Student: The target is the RNase III domain of ribonuclease 3 from Nitratiruptor sp.

Target sequence: LEEFEKKLGYSFEDKKLLKEALTHKSYKSPVNNERLEFLGDAVLDLVVGEYLFKKFPKANEGELSKLRASLVNEEGFAKLAQKLDIGKYIFISQAEENNQGRTKPSLLSNAFEAVMGAIYLEKG

Starting minibinder: QPLTREEEARRFIREKAKTKSRLILGIMINAFLPAGDDEELREFFGEERYNLYMDMYRDLVLNQ

A model of the two together, with the target as the first chain:
Amino acid sequence: LEEFEKKLGYSFEDKKLLKEALTHKSYKSPVNNERLEFLGDAVLDLVVGEYLFKKFPKANEGELSKLRASLVNEEGFAKLAQKLDIGKYIFISQAEENNQGRTKPSLLSNAFEAVMGAIYLEKG
Amino acid sequence: QPLTREEEARRFIREKAKTKSRLILGIMINAFLPAGDDEELREFFGEERYNLYMDMYRDLVLNQ
């Protein structure tokens, strides 16, 4: 996981939190990344929304919402996750492995959001 | 010698991202800016989204 942290640009103090963020629900583990993904989705909405609000002071709510949706979505986050090679580091079941889980956009996007949620918690 | 965009983003994360918002945006930018292929990024994201990410890079990482 140290290799992933180098790609990410952030080193976790609590490595178990990073492992949780990379643990898909298919994996046999008492914890998985679903709660962190929930948090990360909210964090990314807020952070991107705040940036857009300040960057475009004359844009109305509908315009800001459209811009945020263009950045905060599964397709975009899956691409960012792919560029981080996140699929190499996720924990998934053998069944999910056989179903090409490491390249699925939903799995990649969820892991990206979960990692961002984990960073948010750690830097609190 | 000037830093690459990737090196600038990682320096920003390490040295300038003092709030959670700046840290999160910095990591998004770092994920967006792999060494070397703006054409792939333009093709995938389209011009509007590509320009938004580049605005974030210029506003946060380069604007010191």

Tutor: All structures and binding effects here are computed, and it would take experiments to confirm them.

Student: The first mutant is K20L+I24W. In the binder's second helix, K20 rests against target Y120, K123 and G124, and I24 against target V43, V47, M116 and I119. What happens?

Tutor: Predicted binding is greatly reduced, so the starting design remains the baseline. No reliable bound arrangement emerges, leaving no contacts to compare. Tryptophan may be too large for the hydrophobic patch that holds I24, but the two substitutions aren't separated.

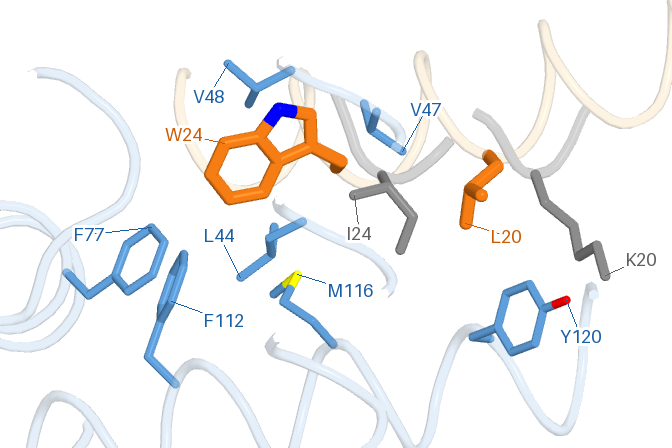
K20L+I24W near target V47, M116 and Y120, with old side chains gray, new ones orange and target residues blue. The close-ups each come from a single predicted structure, whose polar contacts are dashed; a bond that most other predictions lack is treated as absent in the text.

Student: What about D55A, in helix 4? The aspartate lies against target K55.

Tutor: This mutant is expected to be a much stronger binder and becomes the baseline. A55 makes a backbone hydrogen bond to target Y51, and binder F44 gains contacts with target K79 and Q82. The aspartate has no salt bridge with the lysine, so replacing it may spare the cost of partly burying a charge. Alanine also favors a helix.

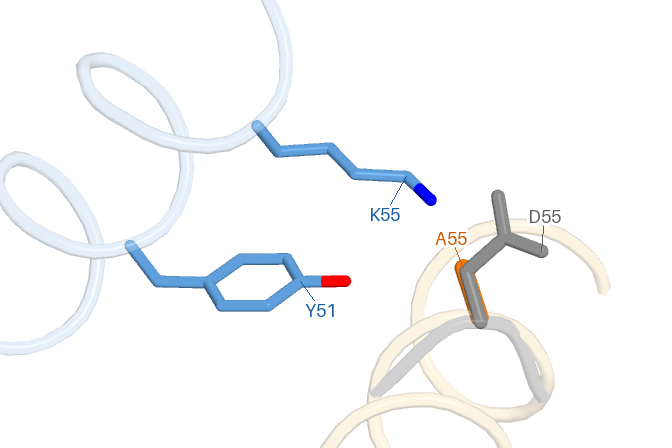
D55A beside target Y51 and K55.

Student: Next is A55D+D59A. A55 has that backbone bond, while D59, a turn along, hydrogen-bonds to target Y51 and forms a salt bridge with target K55.

Tutor: Predicted binding is far weaker. D55 only grazes target Y51, and A59 has no lasting contact. Losing the salt bridge plausibly hurts, but restoring D55 undoes a large gain, so the share due to D59A is uncertain.

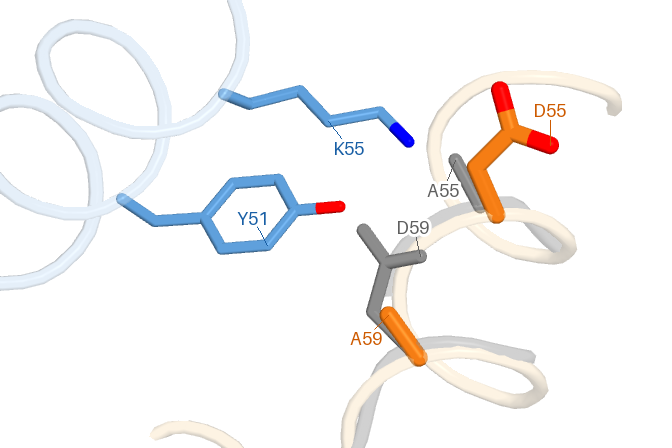
A55D+D59A with target Y51 and K55.

Student: How does K20N fare, replacing the lysine that touches target Y120, K123 and G124?

Tutor: Predicted binding is essentially unchanged, and the baseline keeps K20. The asparagine still meets target Y120 and K123 and hydrogen-bonds to the Y120 backbone, while binder S21 loses its bond to target E50. The lysine's charge appears dispensable.

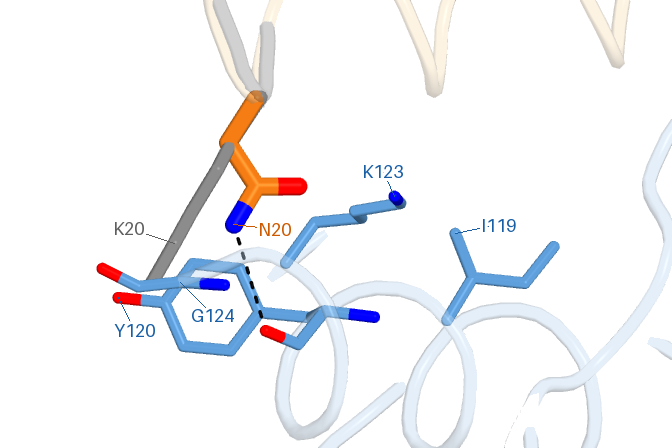
K20N among target I119, Y120, K123 and G124.

Student: And L25W+M56Y? L25, in helix 2, contacts target V47 and Y51. M56, in helix 4, leans on that same tyrosine and makes a backbone hydrogen bond to it.

Tutor: It is about as good a predicted binder as the baseline, which stays. W25 adds a contact with target V48 and a hydrogen bond to the target's V47 backbone, and Y56 keeps the methionine's contacts. Binder M28 loses touch with target V48, so the larger rings may simply trade one contact for another.

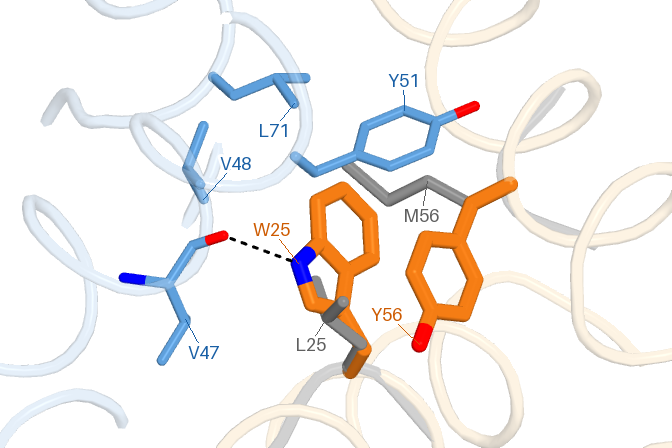
L25W+M56Y near target V47, V48, Y51 and L71.

Student: Then comes K20M+Y53F. K20 sits by target Y120, K123 and G124, and Y53, in helix 4, meets target L71 and L80.

Tutor: Predicted binding is reduced. Both new residues keep those partners, and M20 also reaches target V47, but binder I24 and I27 lose contact with target V43 and I119, respectively. Helix 2 may sit less well, or the tyrosine hydroxyl may matter. The contacts don't settle which.

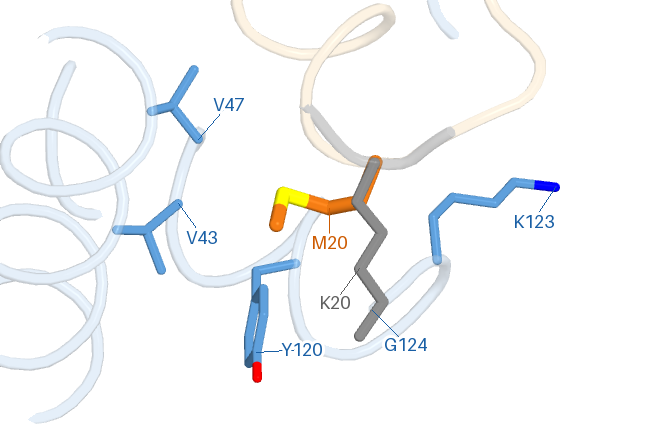
K20M with target V43, V47, Y120, K123 and G124.

Student: What does K20P+P34Y do? It replaces that same lysine, along with a loop proline that has a backbone hydrogen bond to target K83.

Tutor: Predicted binding is improved, and both substitutions join D55A in the baseline. P20 stays against target Y120 and G124, while Y34 keeps the backbone bond and also lies against target K83. Proline may steady the start of helix 2, and the ring may cover the lysine's hydrocarbon stem. Either could account for the gain.

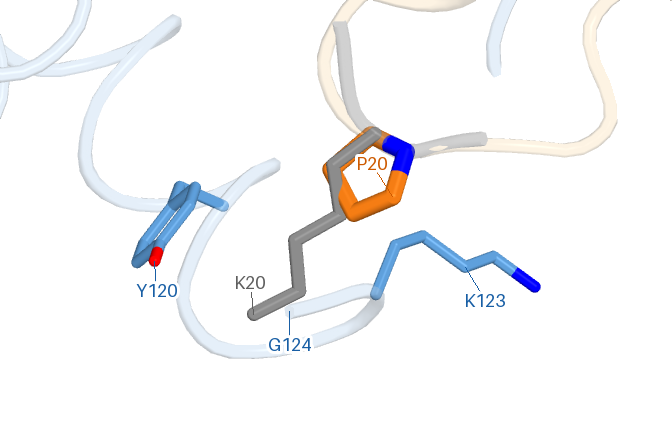
K20P next to target Y120, K123 and G124.

Student: Consider I27V+F44L. I27, in helix 2, touches target L8, Y10 and M116. F44, in helix 3, touches target K79, Q82 and K83.

Tutor: Predicted binding stays about level, so neither is kept. V27 exchanges target Y10 for I119, and L44 loses target Q82 but holds the two lysines. Somewhat smaller hydrophobic side chains seem adequate, at least as a pair.

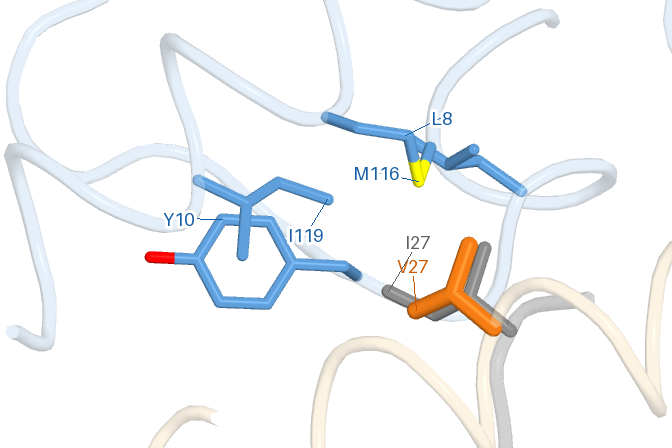
I27V amid target L8, Y10, M116 and I119.

Student: What about D37N, at a loop position with no persistent target contact?

Tutor: There is no appreciable change in predicted binding, and D37 stays. The asparagine doesn't engage the target either, which probably explains why the charge matters so little.

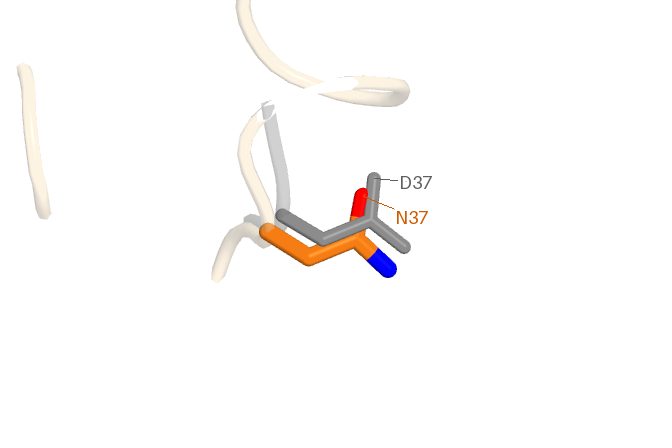
D37N in a binder loop, with no target residue near enough to show.

Student: Next is A31Q+M56S. A31, in helix 2, nestles against target L80 and L84, and M56 against target Y51.

Tutor: That is a much poorer predicted binder. Q31 hydrogen-bonds to the backbone of target K7 and keeps target L84, but loses L80. S56 still contacts target Y51. A long polar side chain probably fits badly against the two leucines, though serine could also destabilize helix 4.

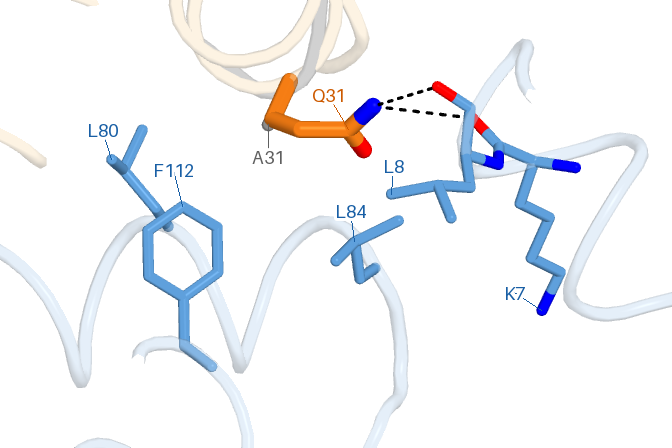
A31Q near target K7, L8, L80 and L84.

Student: And L25Y+A31G? In this baseline L25 touches target V47, and A31 sits on those two leucines.

Tutor: Predicted binding is sharply reduced. Y25 gains hydrogen bonds to the target backbone at V47 and Y51, but G31 hardly reaches target L80, K83 or L84. Since position 25 accepts tryptophan in an earlier pair, glycine is the likelier cause: it removes the methyl group and tends to loosen a helix.

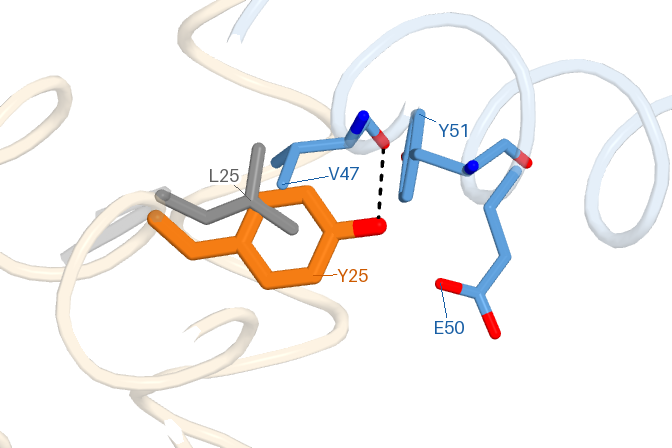
L25Y beside target V47, E50 and Y51.

Student: How about A31E+D59V? It replaces the alanine on target L80 and L84, and the aspartate that bonds with target Y51 and K55.

Tutor: The mutant is expected to be a far weaker binder. E31 retains only target L84. V59 touches target K55 but forms neither the salt bridge nor the hydrogen bond. A charge beside the leucines and the loss of those polar links could both contribute.

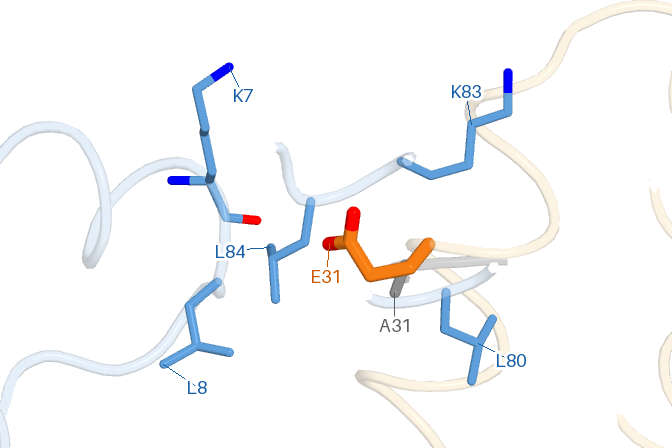
A31E with target K7, L8, L80, K83 and L84.

Student: What happens with I27V+A31D? I27 contacts target L8, Y10 and M116, and A31 the same leucine pair.

Tutor: Predicted binding is weaker. V27 again swaps target Y10 for I119, and D31 touches both leucines, while binder M28 loses target L80. Because I27V is tolerated alongside F44L, suspicion falls on the aspartate. A carboxylate gives up favorable contact with water when it sits against hydrocarbon.

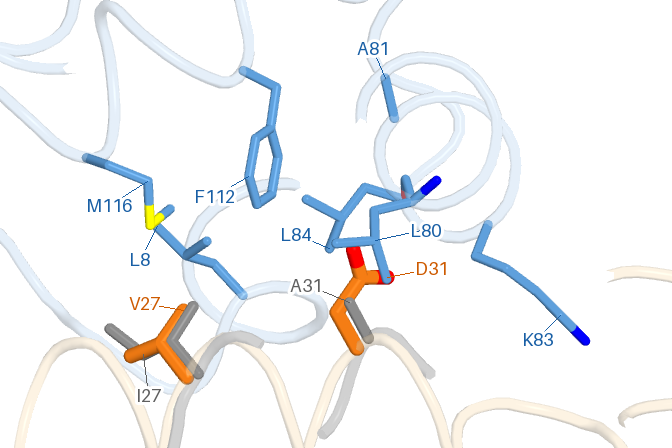
I27V+A31D near target L8, L80, L84 and M116.

Student: Now F45K, in helix 3. The phenylalanine lies across target K79, L80 and K83.

Tutor: This substitution alone makes a far poorer predicted binder. K45 has no stable target contact, and binder Y34 and F44 lose their backbone bonds to target K83 and K79. The ring likely anchors this region by covering the leucine and the lysine stems, whereas another positive charge would be repelled.

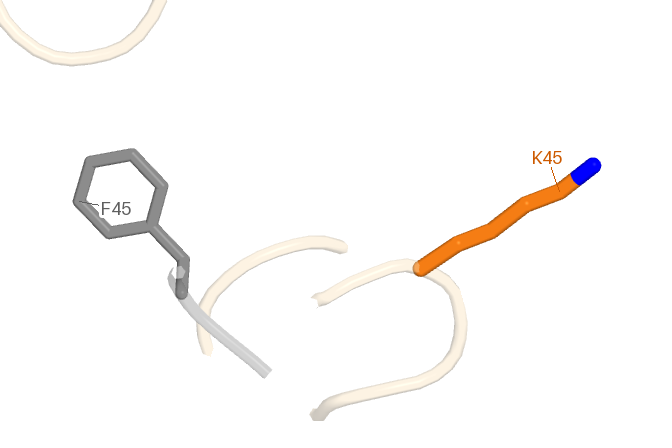
F45K, with the old binder overlaid on the new pose and no target residue close enough to draw.

Student: And F32I, in helix 2? F32 only brushes target L80 and K83.

Tutor: Predicted binding is much weaker. I32 does contact target L80, but binder A31 loses that leucine, M28 loses target L44, and Y34 loses its bond to target K83. The phenylalanine may support the binder's own fold and position its neighbors, a job that a shorter, branched side chain could do poorly.

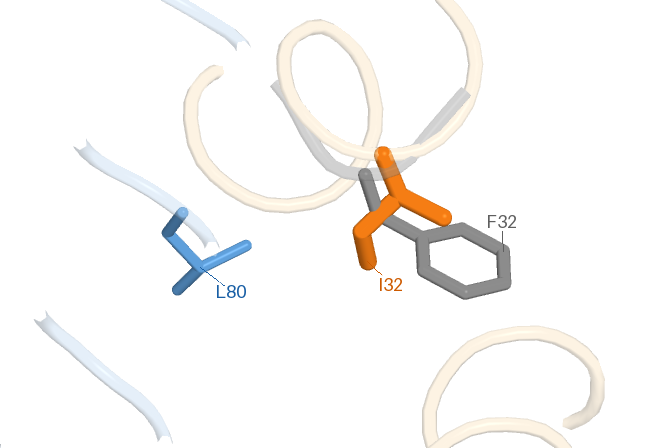
F32I next to target L80.

Student: What of Y34I+A55F? Y34 rests on target K83 and has a backbone bond to it, and A55 has only its backbone bond to target Y51.

Tutor: Predicted binding is stronger, and both substitutions enter the baseline. I34 keeps the contacts with target K83 and adds L84, while F55 settles against target Y51, K55 and F56. Each appears to cover more nonpolar surface, so neither can take sole credit.

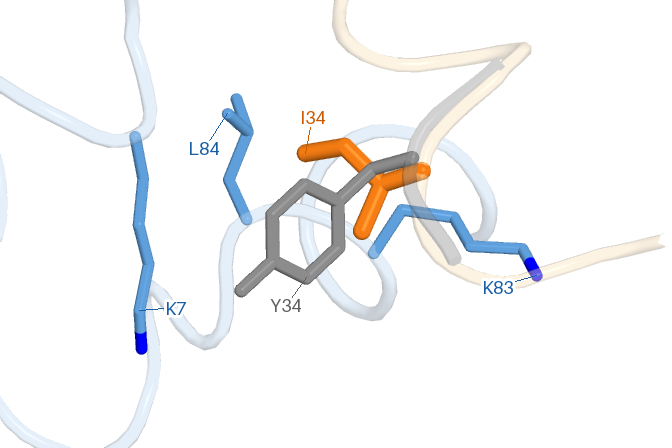
Y34I with target K7, K83 and L84.

Student: Which design comes out best overall?

Tutor: The one carrying K20P+P34I+D55F relative to the start, over which it is a far better predicted binder.

Its sequence: QPLTREEEARRFIREKAKTPSRLILGIMINAFLIAGDDEELREFFGEERYNLYMFMYRDLVLNQ

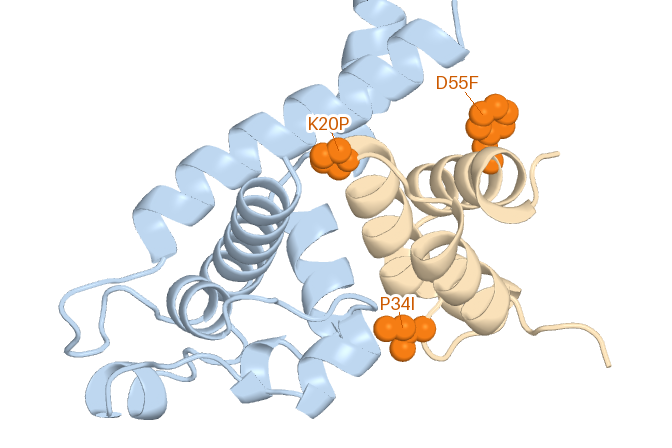
The final complex, with the target pale blue, the binder pale orange and side chains that differ from the start as orange spheres.

Student: So what does this target want from a binder?

Tutor: The predictions favor a closely fitted hydrophobic face on helix 2, with binder I24, L25, I27 and M28 covering target L8, L44, V47 and their neighbors. They favor alanine at binder position 31, against target L80 and L84, and phenylalanine at 45 and 32, although F32 probably acts indirectly. On helix 4, they prefer a nonpolar residue at 55, and the best design keeps D59 paired with target Y51 and K55. Proline at 20 and isoleucine at 34 also fare well, each as part of a pair.

They argue most directly against aspartate at 55, lysine at 45 and isoleucine at 32. Tryptophan at 24, glycine or a larger polar residue at 31, and the loss of D59 also look unfavorable, though that evidence comes only from paired substitutions.